User: What is the target?

Expert: It is a PepSY domain-containing protein from Gammaproteobacteria, possibly just one domain of it. The binder is a nanobody, numbered sequentially along its chain rather than by an antibody scheme.

User: These are the sequences.

Target: MIKQSLLVLLTALASTQALASAKCEEHPEAERLHPLEMQKKIVNEYGFAIKKFQNSGNCYEIYGWGLNDDKSKYVQIEVYFDTKTGAIVKKEIED

Starting nanobody: EVQLVESGGGLVQAGGSLRLSCVASGIISSFTPLAWYRQPPGNERDWVATIFGSRTNYADSVKGRFTVSRDNAKNTLYLQMNSLEPEDTATYYCWDFFEEIWGQGTLVTVSS

Folding the sequences together gives this model.
Amino acid sequence: MIKQSLLVLLTALASTQALASAKCEEHPEAERLHPLEMQKKIVNEYGFAIKKFQNSGNCYEIYGWGLNDDKSKYVQIEVYFDTKTGAIVKKEIED
Amino acid sequence: EVQLVESGGGLVQAGGSLRLSCVASGIISSFTPLAWYRQPPGNERDWVATIFGSRTNYADSVKGRFTVSRDNAKNTLYLQMNSLEPEDTATYYCWDFFEEIWGQGTLVTVSS
Repeated sequence: MIKQSLLVLLTALASTQALASAKCEEHPEAERLHPLEMQKKIVNEYGFAIKKFQNSGNCYEIYGWGLNDDKSKYVQIEVYFDTKTGAIVKKEIED
Repeated sequence: EVQLVESGGGLVQAGGSLRLSCVASGIISSFTPLAWYRQPPGNERDWVATIFGSRTNYADSVKGRFTVSRDNAKNTLYLQMNSLEPEDTATYYCWDFFEEIWGQGTLVTVSS
């Protein structure tokens, strides 16, 4: 007679989440914009120049350049995007 | 390594036109962000125009008079300058945002 009570092995595989601010909604991978399509959206729709593109927590994130508010010059920016919609979640001016 | 070489500058009367070229020695793509800047005598460099992807942007002082374009097959950036004013007198530079390099510049002088 097998009498082994179910040993529930709780292997908490600690997924090391990215260290960035995780302010974006989590989306299933199948629902996310493809990284190439996201980068095209960033350049063509938002008008940002991309230096670096990466995942950051539940967000897509760039470091790059964009026009300042009065369109007098390009400034360095850091921007976080929702991975499904590509909407800006957070935009910061560096310096 | 990419090098940028501007050409097409010269002396022109107010109201005239010039077309500047910037030839890149390296491979550039339609997503390479490129810009024109200008430096008036005794002043800092000012942004003029930017092109990347399907988007162009212009400084207010040149909007409607200048047109930036690119020919990817020739690795060349252009600036068509119309209705030139004496205030447009400057050395014009192209800028590659990715390589963070300038060209040597081409002088444009607009006489009144």

Where is the site?

Expert: It spans the target's helical Val43 and Asn44, loop residues Gly47 and Phe48, and strands carrying Ala49, Ile50, Lys51, Trp65, Leu67 and Tyr74, with a loop from Lys71 to Lys73 alongside. Every structure and binding outcome here is computed, and none is measured. Each mutant is compared with the parent sequence, the best nanobody up to that point.

User: What does Ser54 to Thr do in CDR2?

Expert: The mutant ranks about the same, so the parent sequence stays. Both residues hydrogen-bond to target Asn44 through backbone and side chain, and the extra methyl seems to add nothing.

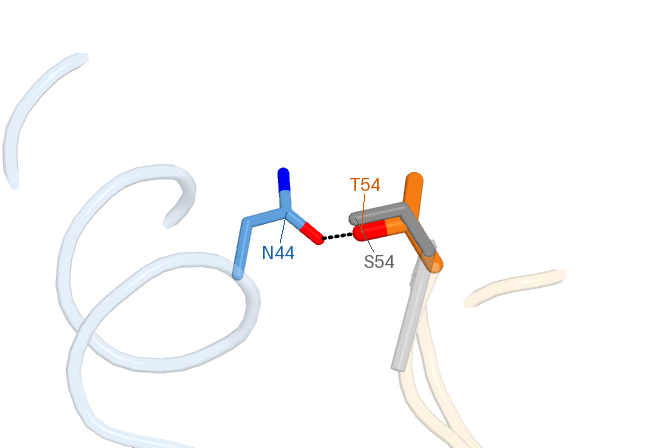
Ser54 to Thr beside target Asn44, with the old side chain gray, the new one orange and target residues blue. Each close-up shows one of several predicted models, with close polar atoms joined by dashes; the description keeps to bonds found in a majority of the models.

User: And Gly53 to Trp in CDR2, with Phe97 to Tyr in CDR3?

Expert: Predicted affinity is essentially unchanged, and neither mutation is kept. Trp53 rests on target Lys40 and Val43, where glycine only grazed the helix. Tyr97 meets target Trp65 and Tyr74 just as phenylalanine did.

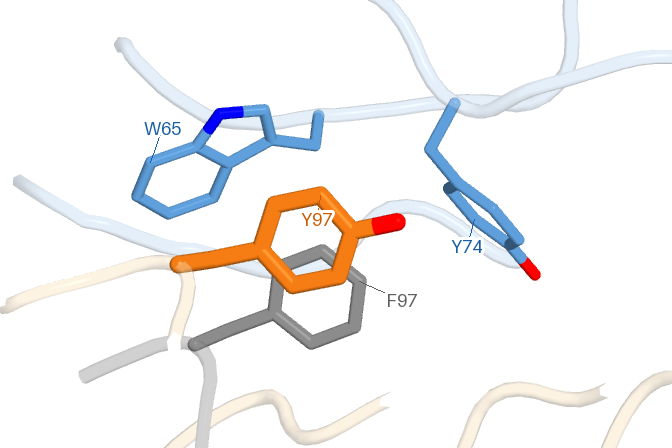
Phe97 to Tyr with target Trp65 and Tyr74.

User: What about Phe52 to Lys, Ser54 to Val and Arg55 to Ile?

Expert: This mutant ranks far lower, with no reliable binding pose. Phe52 covered target Val43, Gly47, Phe48 and Ala49, while Ser54 and Arg55 hydrogen-bonded to Asn44. Putting a charge on that nonpolar patch while removing polar side chains may be costly.

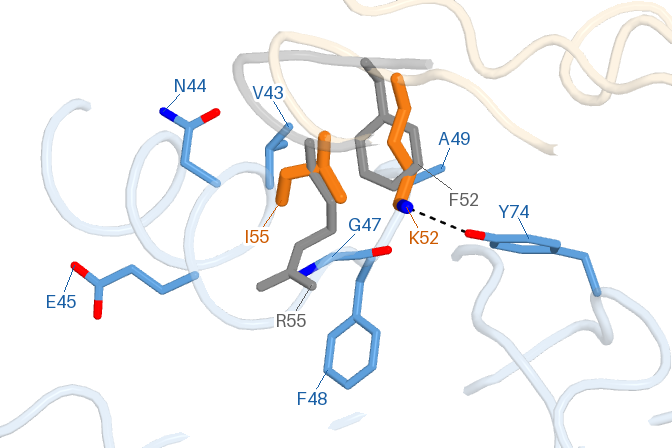
Phe52 to Lys and Arg55 to Ile near target Val43, Asn44 and Ala49.

User: How does Pro33 to Tyr in CDR1 fare?

Expert: Predicted affinity increases greatly, and this becomes the parent sequence. Proline touched only target Ala49, whereas tyrosine also reaches Val43 and Ile50. Covering more nonpolar surface probably helps, although binder Phe52 loses Val43. Binder Thr50 also takes over from Asn57 in hydrogen-bonding to target Tyr74.

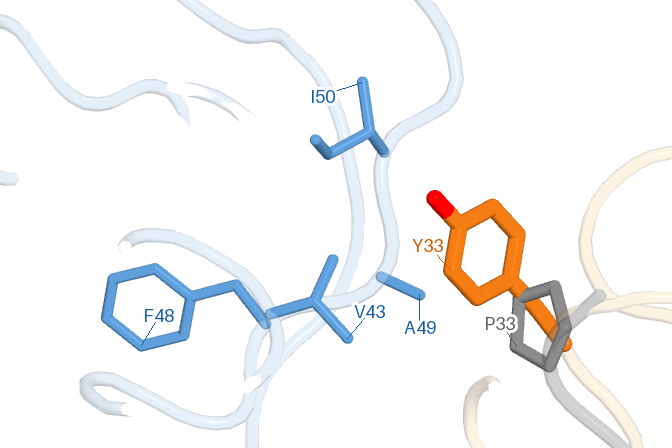
Pro33 to Tyr with target Val43, Ala49 and Ile50.

User: Next, Tyr33 to Arg with Phe97 to Asn?

Expert: The pair ranks much worse and has no dependable pose. Polar groups replace both the ring on target Val43, Ala49 and Ile50 and the ring on Trp65 and Tyr74, plausibly a poor match for these hydrophobic surfaces.

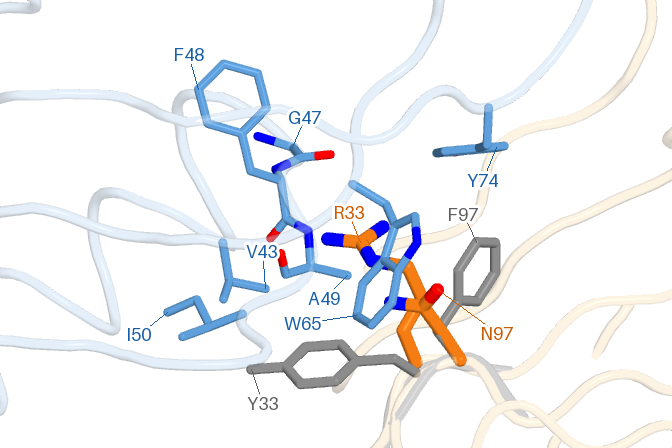
Tyr33 to Arg and Phe97 to Asn, overlaid on the parent's pose near target Ala49, Trp65 and Tyr74.

User: Arg55 to Gln, Asn57 to Tyr and Phe97 to Val?

Expert: Predicted affinity decreases sharply, and the placement becomes uncertain. Arg55 bonded to target Asn44's backbone, Asn57 brushed Leu67 and Tyr74, and Phe97 lay against Trp65 and Tyr74. Any of the mutations could be responsible.

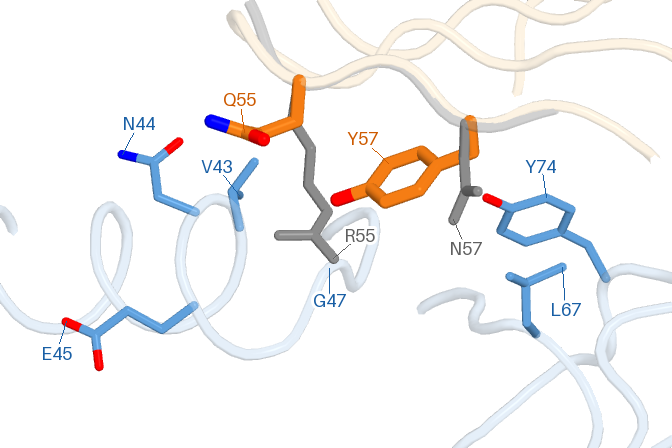
Arg55 to Gln and Asn57 to Tyr, overlaid on the parent's pose near target Asn44, Leu67 and Tyr74.

User: What happens with Tyr33 to Gln and Phe98 to Asp?

Expert: They rank far lower. Gln33 keeps target Ala49 and bonds to Ile50's backbone but loses Val43. In CDR3, Asp98 gives up phenylalanine's packing and backbone hydrogen bond with target Lys51, forming no salt bridge in exchange. Lost nonpolar contact may be the cost.

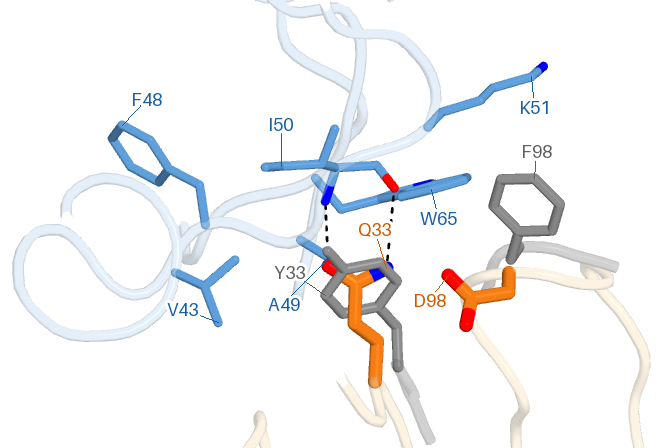
Tyr33 to Gln and Phe98 to Asp near target Ala49, Ile50 and Lys51.

User: And Asn57 to Trp with Glu100 to Val?

Expert: The mutant ranks far worse, without a trustworthy pose. Valine cannot reproduce Glu100's salt bridge to target Lys51, and tryptophan adds bulk where Asn57 lightly touched Leu67 and Tyr74. Either could matter.

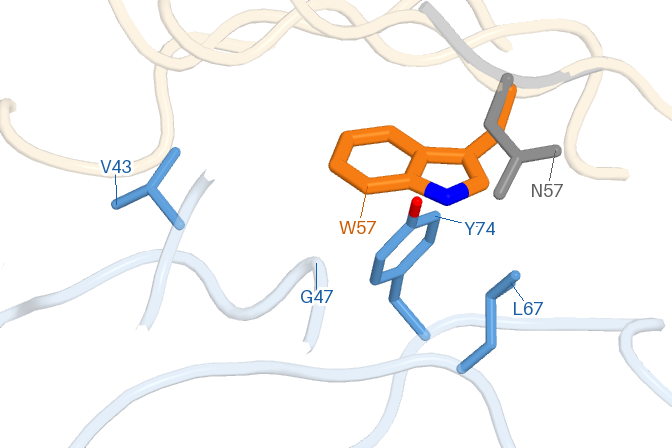
Asn57 to Trp, overlaid on the parent's pose near target Leu67 and Tyr74.

User: What does Phe52 to Asn do alone?

Expert: It brings a large decrease in predicted affinity. The ring lay on target Gly47, Phe48, Ala49 and Tyr74, while asparagine reaches only Val43. Binder Arg55 and Phe98 also lose packing, so this parent sequence seems to depend on the ring.

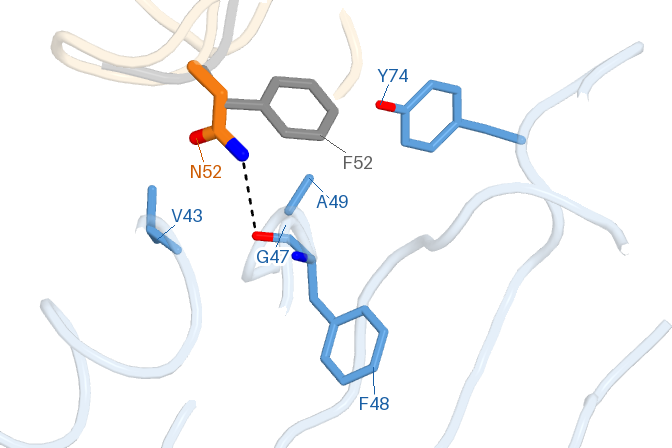
Phe52 to Asn with target Val43, Phe48, Ala49 and Tyr74.

User: And Asn57 to Leu?

Expert: It ranks much lower. Like asparagine, leucine hardly touches the target, so its own contacts explain little. The effect may be indirect, since binder Phe52, Arg55 and Phe98 each lose packing while framework Tyr37 and Trp47 gain some.

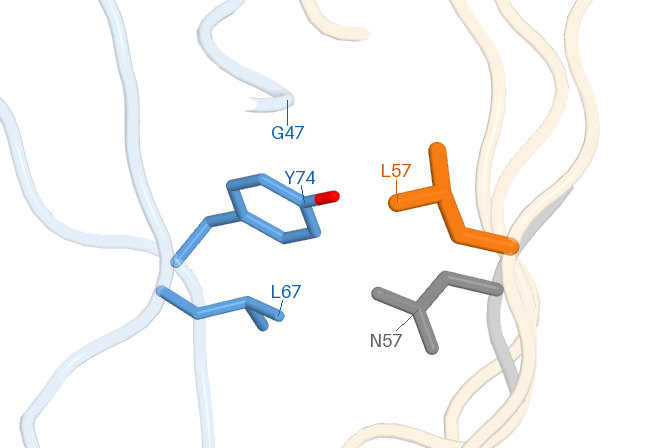
Asn57 to Leu near target Gly47, Leu67 and Tyr74.

User: What about Phe97 to Thr?

Expert: Predicted affinity decreases steeply. Threonine keeps target Trp65 but loses Tyr74, and binder Tyr33 and Phe98 lose packing too. A small, polar side chain probably fills this aromatic surface poorly.

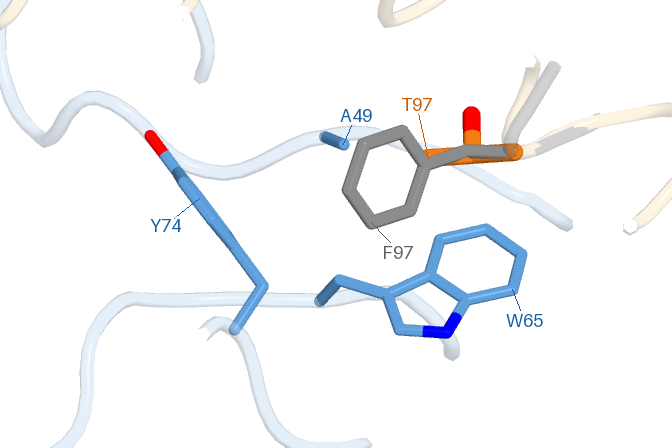
Phe97 to Thr with target Ala49, Trp65 and Tyr74.

User: Tyr33 to His, Phe52 to Ile and Phe98 to Lys?

Expert: Together they rank lower. His33 and Ile52 preserve most of the old packing, but Lys98 loses target Lys51, and binder Thr50 loses its bond to Tyr74. Placing like charges close together may contribute, though that effect is not isolated.

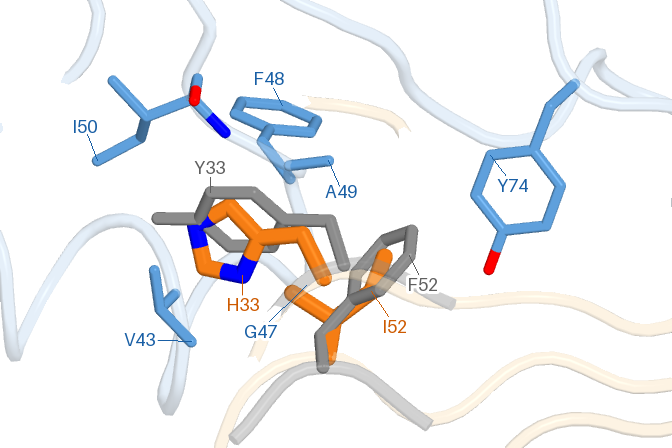
Phe52 to Ile and Tyr33 to His near target Val43, Ala49 and Ile50.

User: How about Arg55 to Tyr with Phe98 to Trp?

Expert: This mutant ranks higher and becomes the parent sequence. Tyr55 trades arginine's hydrogen bond for packing across target Val43, Asn44 and Gly47, while Trp98 only skims Ile50 and Lys51. Framework Tyr37 and Trp47 gain contacts from target Lys71 to Tyr74. Broader coverage may help, but the mutations share the credit.

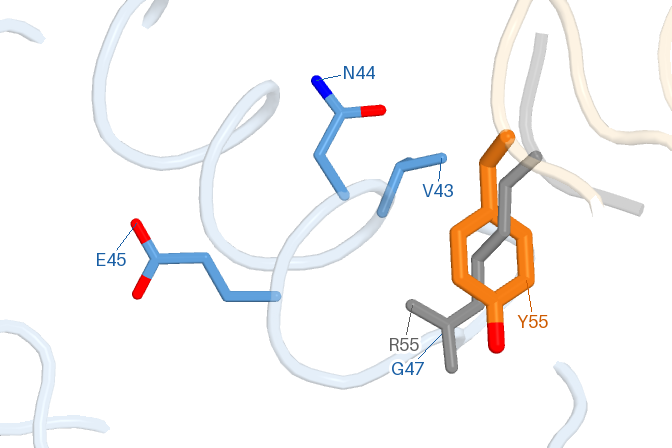
Arg55 to Tyr with target Val43, Asn44 and Gly47.

User: Now Tyr33 to Pro, Phe52 to Gly and Tyr55 to Arg?

Expert: That ranks far worse. Pro33 retains only target Ala49, Gly52 leaves the nonpolar patch largely bare, and Arg55 bonds to Glu45's backbone in place of packing on the helix. The new framework contacts vanish as well. Removing all these rings probably sacrifices too much surface.

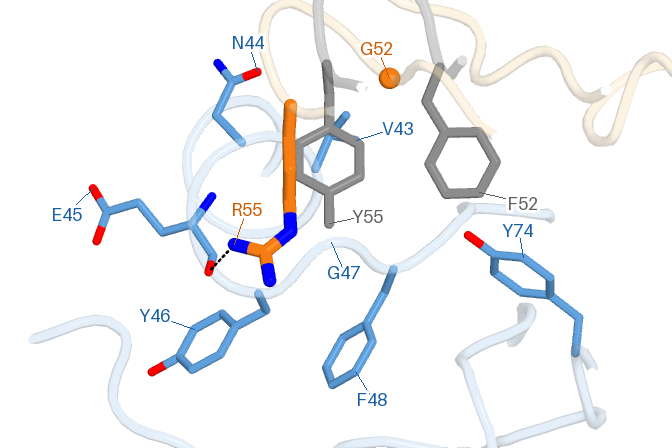
Tyr55 to Arg and Phe52 to Gly near target Val43, Glu45 and Gly47.

User: And Tyr33 to Pro, Phe52 to Pro and Phe97 to Leu?

Expert: Predicted affinity holds about level, so the parent sequence stays. The pose shifts, with Pro52 keeping phenylalanine's partners, Pro33 only target Ala49, and Leu97 only Trp65. Binder Phe31 gains target Leu36, Gln39 and Lys40, perhaps offsetting lost framework contacts.

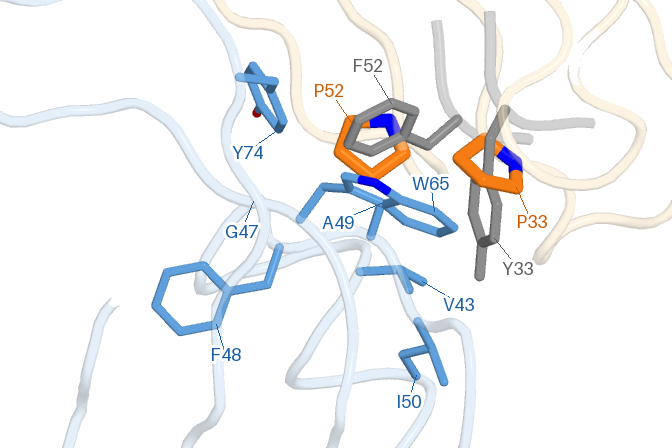
Phe52 to Pro and Tyr33 to Pro near target Val43, Phe48 and Ala49.

User: Phe52 to Gln, Asn57 to Val and Glu100 to Pro?

Expert: The mutant ranks far lower, and no convincing pose emerges. It removes the ring on target Phe48 and Ala49 and the salt bridge to Lys51, and alters the sensitive position 57, so the cause is unresolved.

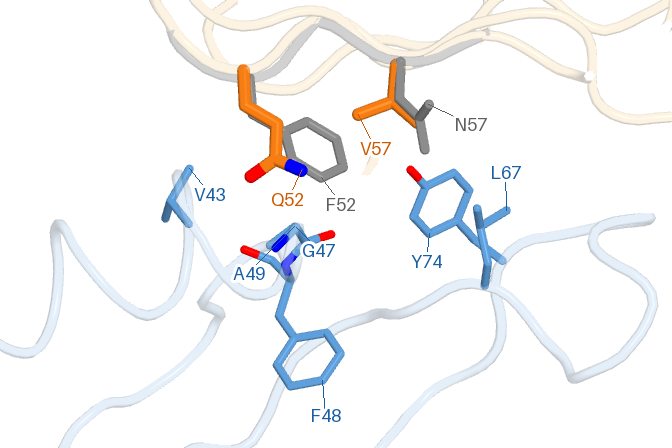
Phe52 to Gln and Asn57 to Val, overlaid on the parent's pose near target Phe48, Ala49 and Leu67.

User: What about Tyr33 to Pro, Phe52 to Asn and Ser54 to Gly?

Expert: Predicted affinity increases, making this the parent sequence. Pro33 touches only target Ala49, Asn52 only Val43, and Gly54 loses serine's faint contact with Asn44. However, binder Phe97 gains Ala49, and Trp98 now packs on Trp65 and bonds to Ile50's backbone. Smaller side chains may let CDR3 settle closer. Asn52 alone was harmful earlier, so its surroundings appear to matter.

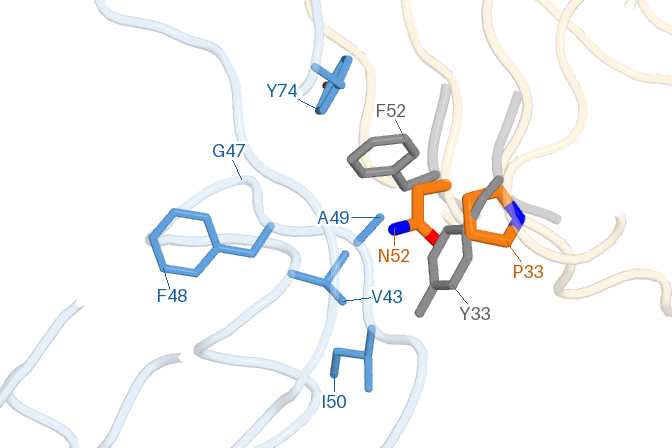
Phe52 to Asn and Tyr33 to Pro near target Val43, Ala49 and Ile50.

User: And Tyr55 to Ile?

Expert: It ranks worse. Isoleucine keeps target Asn44 but loses Val43 and Gly47, suggesting that the flat ring covers the helix end better. Binder Asn52 moves from Val43 to Phe48 and Ala49, and Phe97 loses Ala49.

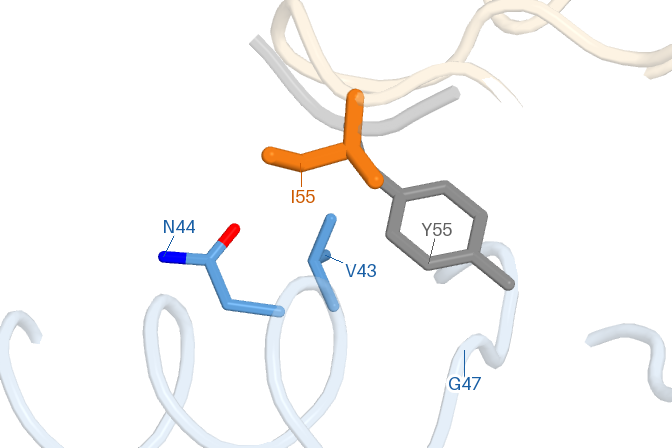
Tyr55 to Ile with target Val43, Asn44 and Gly47.

User: Tyr55 to Thr, Phe97 to Arg and Trp98 to Ile?

Expert: There is a large decrease in predicted affinity, with no credible pose. The rings on the target's helix and around Trp65 disappear together, and a charge replaces Phe97, which probably undermines the hydrophobic packing.

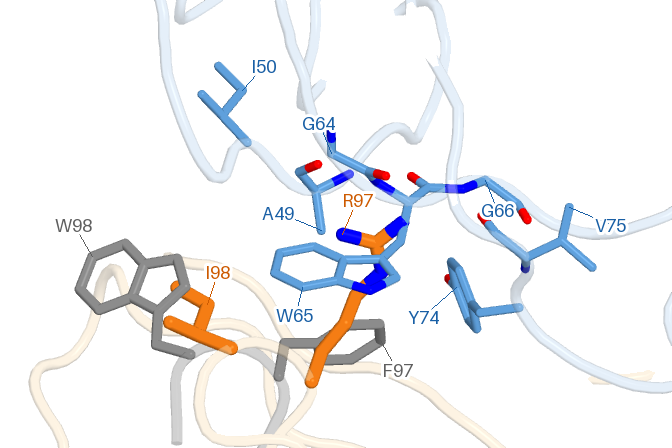
Phe97 to Arg and Trp98 to Ile, overlaid on the parent's pose near target Ile50, Trp65 and Tyr74.

User: Which design is best overall?

Expert: It carries Phe52 to Asn, Ser54 to Gly, Arg55 to Tyr and Phe98 to Trp, with Pro33 restored. It ranks far higher than the start, and its interface is predicted with confidence.

Final nanobody: EVQLVESGGGLVQAGGSLRLSCVASGIISSFTPLAWYRQPPGNERDWVATINGGYTNYADSVKGRFTVSRDNAKNTLYLQMNSLEPEDTATYYCWDFWEEIWGQGTLVTVSS

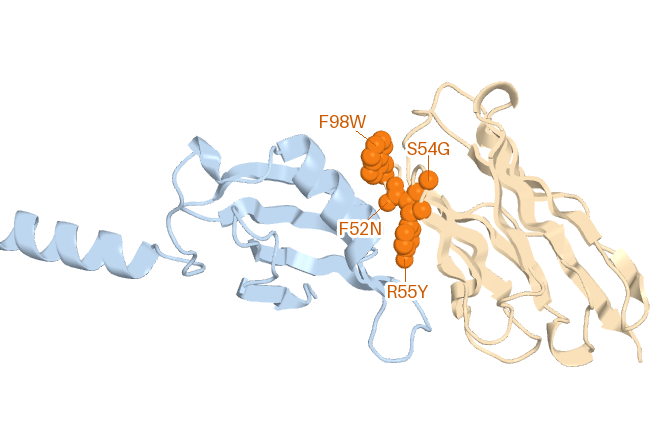
The final complex, with the target pale blue, the binder pale orange and side chains that differ from the start as orange spheres.

User: What does this target want from a binder?

Expert: The predictions favor broad hydrophobic packing with a few polar anchors. Binder position 97 suits a sizeable hydrophobic residue against target Trp65 and Tyr74, with phenylalanine retained and tyrosine or leucine tolerated in combinations. Tyr55 covers target Val43, Asn44 and Gly47, and Trp98 joins Trp65 and Ile50's backbone.

Binder Glu100 pairs with target Lys51, though it is never mutated alone. Framework Tyr37 and Trp47, with CDR2's Thr50, hold the target from Lys71 to Tyr74.

Positions 33 and 52 depend on context. Rings are favored there alongside Arg55 and Phe98, while proline and asparagine work alongside Gly54, Tyr55 and Trp98. The predictions disfavor replacing Asn57 or putting small polar residues at 97, and every mutant adding a charge at 33, 52, 97 or 98 ranks lower, though always with other mutations present.